# Side-chain replacements in a minibinder against a DUF1569 protein

The starting design is a 67-residue minibinder with three helices, modelled against a DUF1569 domain-containing protein from Oceanospirillaceae. All structures and changes in binding described here come from computation, not experiment.

Target sequence: MSGLLQELQALNGQRLRSGTAWSVSEVFQHCAQSIRGSMDGYPQHYSSLFKHTAGSAALAVFRAAGSMRHNLTEGLPGMVAADPALEQEVALQMLLVALQDFMAYSAELAPHFAYGELDKTAYAAAHELHIRNHLQQIFPA

Starting design: MLGMLSFDDLEEAFRANPGLLRAFLAVLERAYAAGGPSPRDRRWLRRWIRRARRILREHRRRHRRRR

The two are predicted to dock like this:
Amino acid sequence: MSGLLQELQALNGQRLRSGTAWSVSEVFQHCAQSIRGSMDGYPQHYSSLFKHTAGSAALAVFRAAGSMRHNLTEGLPGMVAADPALEQEVALQMLLVALQDFMAYSAELAPHFAYGELDKTAYAAAHELHIRNHLQQIFPA
Amino acid sequence: MLGMLSFDDLEEAFRANPGLLRAFLAVLERAYAAGGPSPRDRRWLRRWIRRARRILREHRRRHRRRR
Repeated sequence: MSGLLQELQALNGQRLRSGTAWSVSEVFQHCAQSIRGSMDGYPQHYSSLFKHTAGSAALAVFRAAGSMRHNLTEGLPGMVAADPALEQEVALQMLLVALQDFMAYSAELAPHFAYGELDKTAYAAAHELHIRNHLQQIFPA
Repeated sequence: MLGMLSFDDLEEAFRANPGLLRAFLAVLERAYAAGGPSPRDRRWLRRWIRRARRILREHRRRHRRRR
């Protein structure tokens, strides 16, 4: 987790491009929204049955593999779409603040929309896997 | 990504770990047989069960032939 923060901080001031249909700014906003949801709550959830079966198993598999593969241009259920006009540097700051807030967060975390209830350690792993999967498609310009 | 979780996202890991897939399949089959799931939940359960069973059958055939 702290290594991820340092890697993201190193992106400040860099010219970046996205390998997906989302701009770099949109990727950063999406990742920030995902982290915010763990503290504030996600607006929509998969069914309880899905979360207790497929969802919990999926996270266990991703953690065991040490990597996540997913659709990199699909938004979070019910979340407002990223603002394409937002500057990359502002969006990166949103992500950095969200990550720092999560690392310091000591209150009860909200249930994940797909994985269900997670303790702090499992949530941190989920966030890191998710962000790193997106970062695989962020390149120097 | 976090809005869409599909069996395809997990398939590689399941093929690498058939024991994990077998345990997962047992959970899905129990949930399907219970009769409580909504029609929507029953539909995705059916799809995931079929795919898990196919992978396990393929693994058993390959394992047997390598003996």

The binder's N-terminal loop forms backbone hydrogen bonds to target Tyr46, while binder Leu5, Leu10, Leu20, Phe24 and Val27 cover a largely nonpolar helical surface running from target Phe50 to Phe62. From the third helix, Trp44 and Trp48 rest on target Phe50 and Ala54, and Asp41 hydrogen-bonds to target Ser47. Every replacement below is made in the binder.

## 1. Phenylalanine 24 to leucine

Phe24, in the second helix, lies against target Ala54 and Ala57. With leucine in its place, the variant scores below the starting design and is set aside. No reliable bound arrangement emerges. Alanines project very little from a helix, so covering them may require the reach of an aromatic ring.

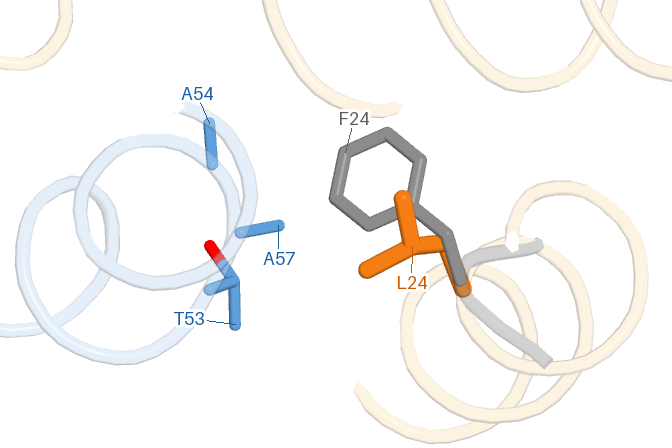
Phenylalanine 24 to leucine, laid onto the earlier pose beside target Thr53, Ala54 and Ala57, with the old side chain gray, the new one orange and target residues blue. Here and below, any dashes link polar atoms that lie close in one sampled model; a bond that most other predictions lack is treated as absent in the text.

## 2. Leucine 20 to tyrosine

One turn earlier, Leu20 touches target Val61. Replacing it with tyrosine brings a large predicted gain, and this variant becomes the best design so far. Tyr20 touches the same valine, so the contacts alone do not explain the gain, although a ring may cover that surface more fully.

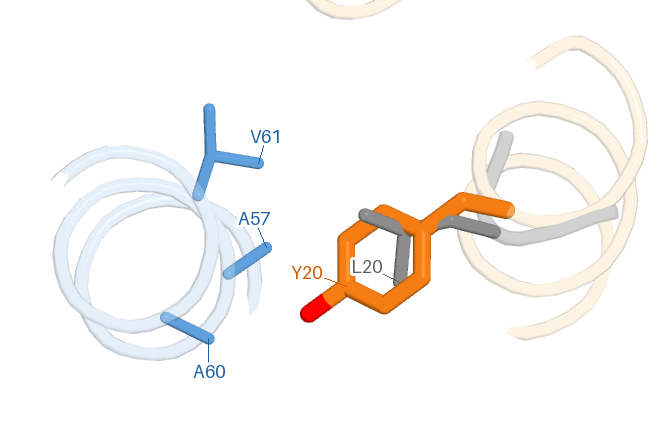
Leucine 20 to tyrosine, with target Ala57, Ala60 and Val61.

## 3. Leucine 2 to valine and leucine 5 to tyrosine

Both loop leucines contact target Tyr46 and Phe50, and Leu5 also reaches Ala58 and Phe62. When they become valine and tyrosine respectively, computed binding goes down sharply, and neither replacement is kept.

Val2 retains its partners. Tyr5 leaves target Phe50 and Ala58 for His70 and Tyr115, hydrogen-bonding to the latter but losing the backbone bond to Tyr46. The larger ring plausibly displaces the loop, though the two replacements are not tested separately.

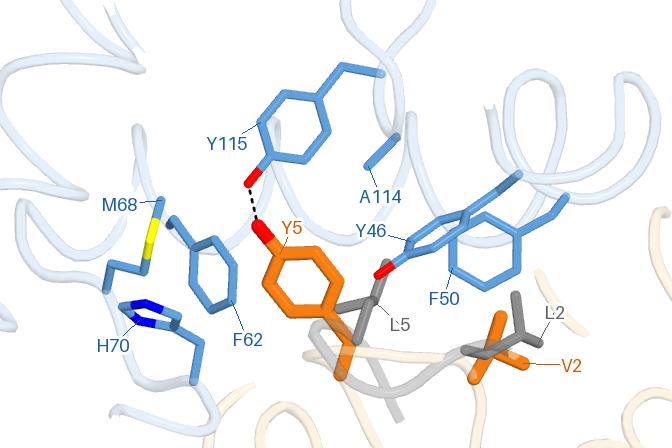
Leucine 5 to tyrosine and leucine 2 to valine, with target residues including Tyr46, Phe50, Phe62, His70 and Tyr115.

## 4. Methionine 4 to tryptophan

Met4 extends from the loop toward target His70, Leu76 and Phe113. With tryptophan here, the modelled interaction gets much stronger, and Trp4 is carried forward alongside Tyr20.

The backbone bond to target Tyr46 survives, and the indole meets His70, His112, Phe113, Ala114, Tyr115 and His130. A broad, rigid ring probably fills this pocket of aromatic and histidine residues better than a narrow, flexible methionine.

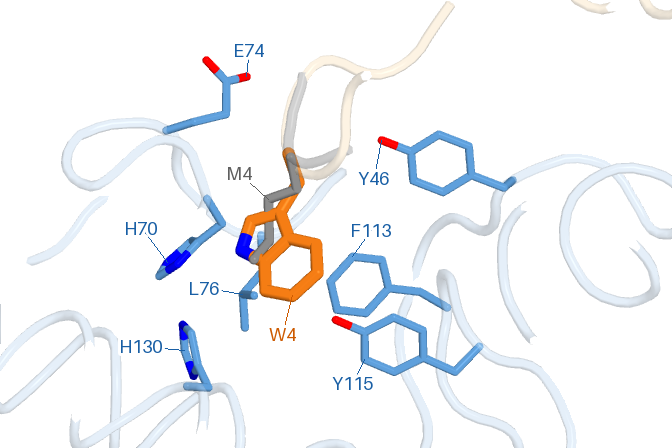
Methionine 4 to tryptophan, with target residues including Tyr46, His70, Phe113, Tyr115 and His130.

## 5. Tryptophan 4 to aspartate and aspartate 9 to glutamate

Trp4 occupies the pocket just described, while Asp9 in the first helix lies against target Arg69 and His70. The variant with aspartate at 4 and glutamate at 9 is predicted to bind far worse and is discarded. Its placement on the target is uncertain. Losing the indole seems a likelier cause than lengthening an acidic side chain, but this pair alone cannot establish that.

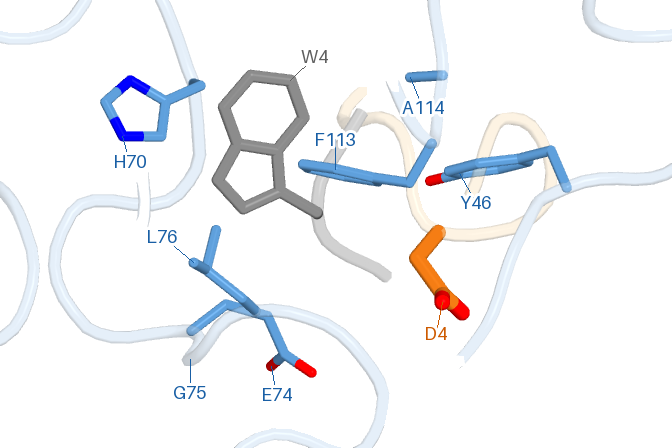
Tryptophan 4 to aspartate, superimposed on the earlier pose near target Tyr46, His70, Glu74, Leu76 and Phe113.

## 6. Aspartate 8 to proline and leucine 10 to methionine

In the first helix, Asp8 only grazes target Arg69, whereas Leu10 sits among target Ala58, Val61 and Phe62. Introducing proline and methionine gives a predicted loss, so both original residues stay.

Pro8 has no lasting contact with the target, Met10 loses target Val61, and binder Leu2 gives up a backbone bond to target Tyr46. Proline may disturb the local backbone, or methionine may fit less snugly than leucine; either could account for the result.

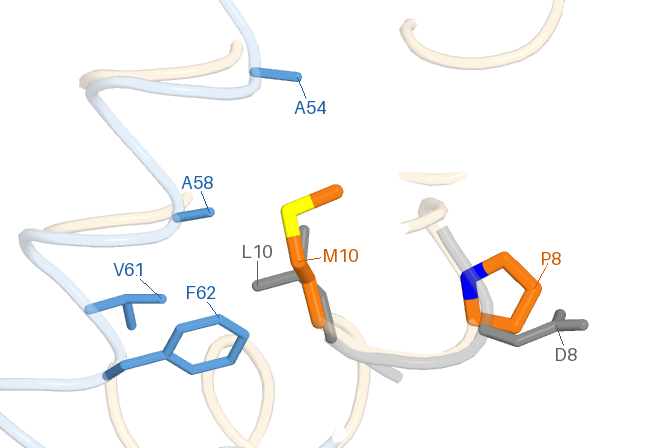
Leucine 10 to methionine and aspartate 8 to proline, with target Ala54, Ala58, Val61 and Phe62.

## 7. Tryptophan 4 to aspartate

Aspartate again replaces the indole that lies among target His70, Phe113 and Tyr115, this time with binder Asp9 unchanged. The variant scores far below the best design so far and is dropped. It yields no dependable complex, showing that this replacement is sufficient for a large predicted loss. A short carboxylate would leave the pocket mostly empty and be costly to remove from water.

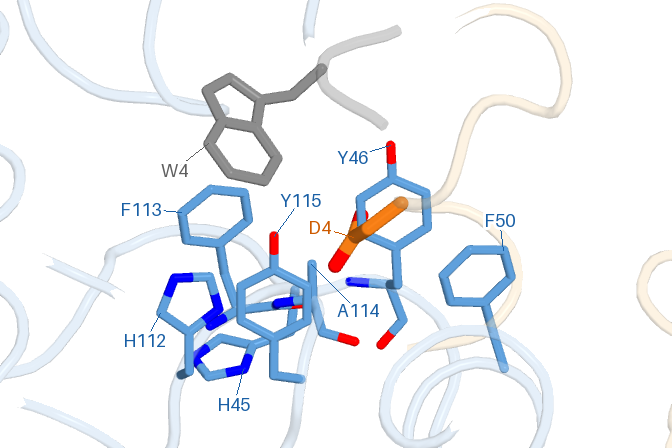
Tryptophan 4 to aspartate, overlaid on the earlier pose near target Tyr46, His112, Phe113, Ala114 and Tyr115.

## 8. Aspartate 9 to serine and phenylalanine 24 to tyrosine

Serine replaces Asp9 beside target Arg69 and His70, and tyrosine replaces Phe24 over target Ala54 and Ala57. Computed binding goes up, and both replacements join the best design so far.

Tyr24 keeps the old contacts, adds target Ala58 and hydrogen-bonds to the backbone of Ala54. Ser9 only brushes target Phe62, Arg69 and His70. Elsewhere, new hydrogen bonds link binder Trp4 to target His130 and binder Tyr20 to the backbone of target Ala64. Adding a hydrogen bond at position 24 while preserving the ring is an appealing explanation, but its effect cannot be separated from that of Ser9.

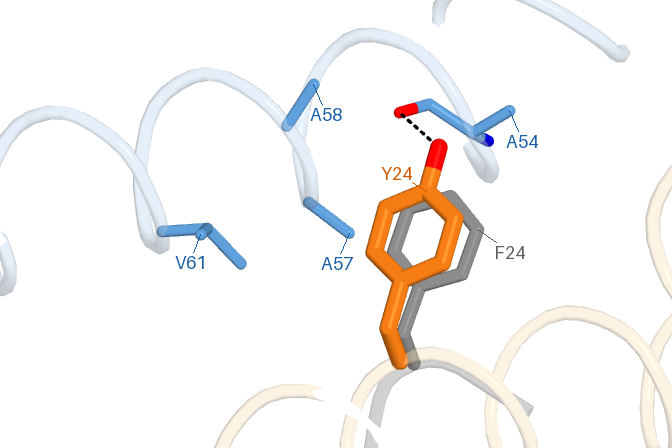
Phenylalanine 24 to tyrosine, with target Ala54, Ala57, Ala58 and Val61.

## 9. Leucine 10 to tyrosine

Leu10 nestles against target Ala58, Val61 and Phe62. With tyrosine there, the modelled interaction gets much weaker, and leucine is retained. The variant cannot be placed with confidence. The space is probably too tight for a long, rigid ring, and these nonpolar side chains offer its hydroxyl no partner.

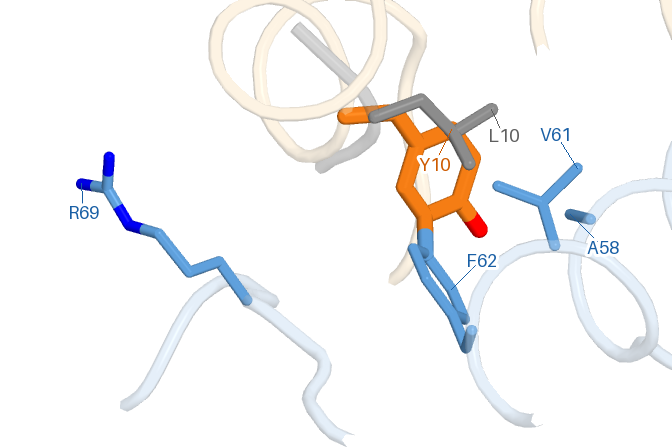
Leucine 10 to tyrosine, with target Ala58, Val61, Phe62 and Arg69.

## 10. Arginine 64 to glycine

Arg64, near the end of the third helix, makes no persistent contact with the target. Glycine leaves predicted binding essentially unchanged and is not adopted. Gly64 likewise stays clear of the target, suggesting that this position contributes little to the interface.

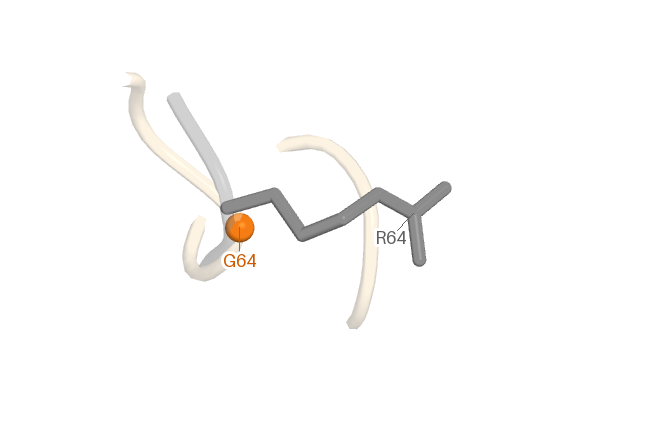
Arginine 64 to glycine, with no target residue near enough to draw.

## 11. Tryptophan 4 to methionine

Trp4 now also touches target Met68 and Leu76, and forms hydrogen bonds to His130 and, backbone to backbone, Asn71. Restoring methionine causes a large predicted loss, so tryptophan stays. No trustworthy pose is obtained, but the outcome mirrors variant 4 and suggests that the pocket rewards the indole's size and shape beyond simple hydrophobicity.

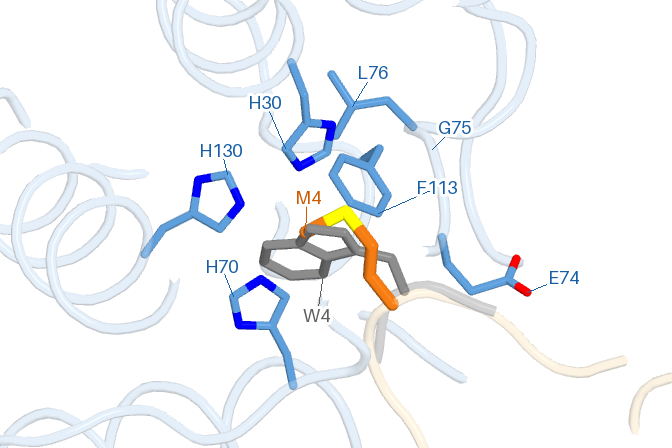
Tryptophan 4 to methionine, with target residues including His30, His70, Leu76, Phe113 and His130.

## 12. Tyrosine 20 to glutamate

Tyr20 covers target Val61, Ala64 and Ala65 and hydrogen-bonds to the Ala64 backbone. The glutamate variant is predicted to bind much worse and is not kept. Its binding geometry is unresolved. Glutamate would bring a charge to a nonpolar patch, and its carboxylate cannot donate a hydrogen bond as the tyrosine hydroxyl can.

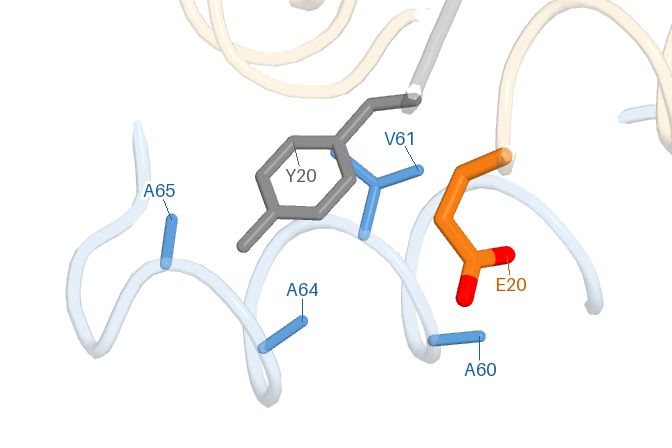
Tyrosine 20 to glutamate, with target Ala60, Val61, Ala64 and Ala65.

## 13. Leucine 2 to histidine and leucine 10 to valine

By this stage Leu2 has no stable partner on the target, while Leu10 still meets target Ala58, Val61 and Phe62. With histidine at 2 and valine at 10, the variant scores below the best design so far, and both leucines remain.

His2 reaches target Tyr46 and Phe50, but Val10 loses target Val61. Binder Trp4 also loses its hydrogen bonds to target Asn71 and His130, as does Tyr20 its bond to target Ala64. The shorter valine may make the binder settle differently, although His2 could also contribute.

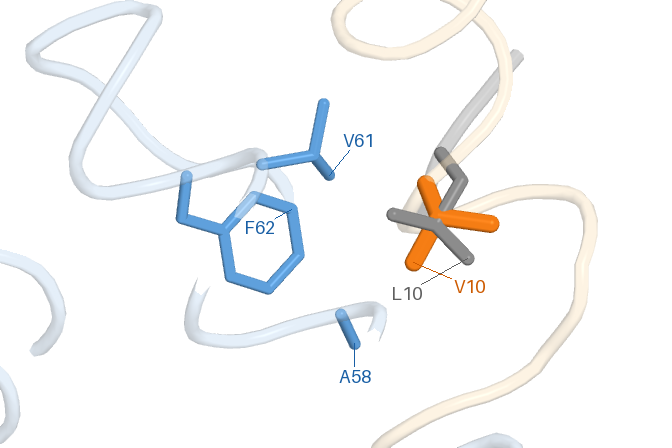
Leucine 10 to valine, with target Ala58, Val61 and Phe62.

## 14. Proline 37 to tryptophan

Pro37, in the loop before the third helix, rests on target Leu49. Computed binding goes down with tryptophan, and proline is kept. Trp37 still touches that leucine, and binder Trp44 now does too, so the contacts do not explain the loss. Proline's rigidity may help shape the loop.

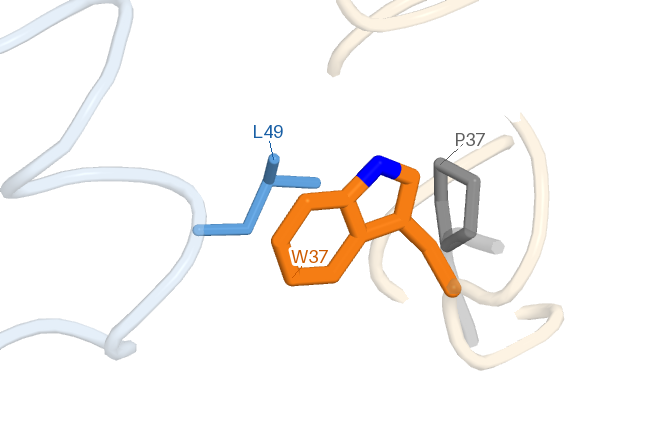
Proline 37 to tryptophan, with target Leu49.

## 15. Glutamate 12 to glutamine

Glu12, in the first helix, forms a salt bridge with target Arg69. The glutamine variant scores about level with the best design so far, which keeps its glutamate. Gln12 lies against the same arginine and hydrogen-bonds to it, so a neutral polar partner appears to serve about as well as a charged one.

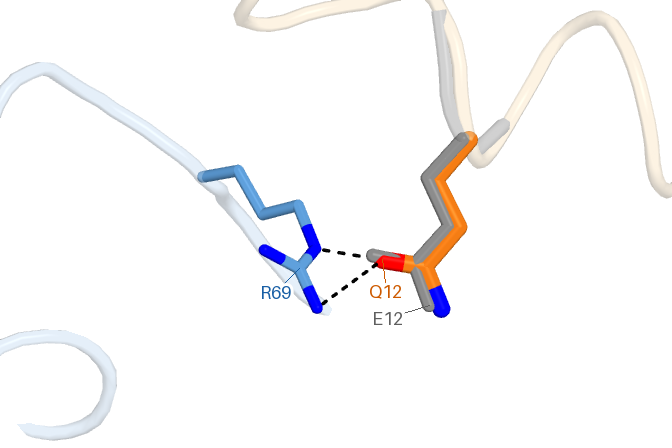
Glutamate 12 to glutamine, with target Arg69.

## 16. Leucine 5 to histidine

Leu5 is surrounded by target Tyr46, Phe50, Ala58, Phe62 and Tyr115, with its backbone bonded to Tyr46. Histidine makes the modelled interaction far weaker and is rejected. The variant has no well-defined position on the target. As with tyrosine in variant 3, a flat ring bearing polar atoms may fit this hydrophobic cluster poorly.

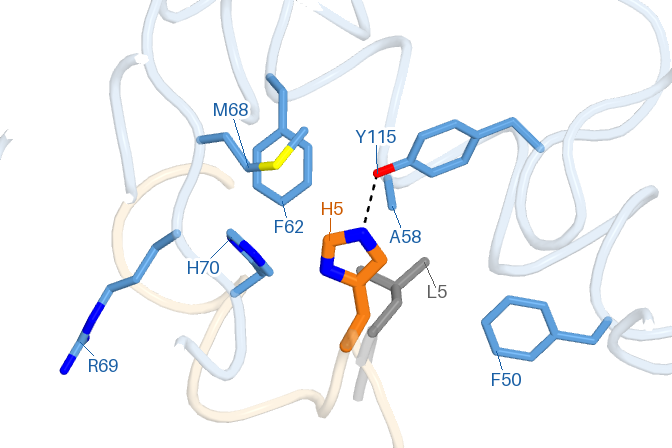
Leucine 5 to histidine, with target residues including Phe50, Ala58, Phe62, His70 and Tyr115.

## The final design and what the target favors

The best design overall is variant 8, which carries methionine 4 to tryptophan, aspartate 9 to serine, leucine 20 to tyrosine and phenylalanine 24 to tyrosine. It is predicted to bind far better than the starting design, and its interface is modelled with confidence.

Final design: MLGWLSFDSLEEAFRANPGYLRAYLAVLERAYAAGGPSPRDRRWLRRWIRRARRILREHRRRHRRRR

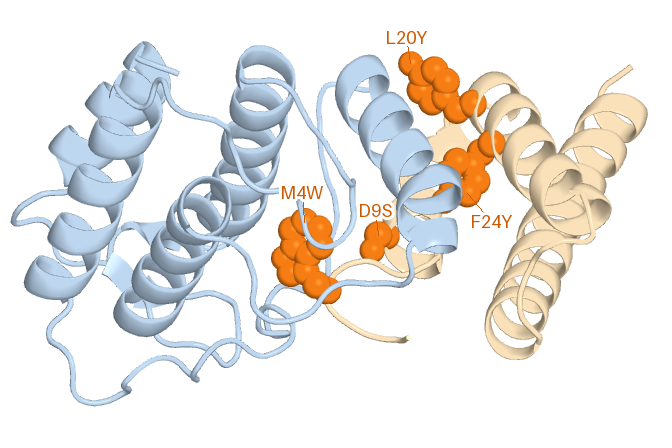
The final complex, with the target pale blue, the binder pale orange and side chains that differ from the start as orange spheres.

The predictions favor a binder whose N-terminal loop holds target Tyr46 through backbone hydrogen bonds and places tryptophan at position 4, in the pocket around target His70, Phe113, Tyr115 and His130. Leucine is preferred at binder positions 5 and 10, beside target Ala58 and Phe62. Along the second helix, the predictions favor tyrosine at 20 and an aromatic ring at 24, where the support for tyrosine comes only in combination with Ser9. Both tyrosines cover small nonpolar residues while hydrogen-bonding to the target backbone.

Proline is favored over tryptophan at binder position 37, whereas glutamine at 12 and glycine at 64 make little predicted difference. Binder Asp41, Trp44 and Trp48 remain in the interface, but their importance is untested. The predictions argue against acidic residues at 4 or 20, smaller nonaromatic side chains at 4 or 24, and polar rings in place of the leucines at 5 and 10.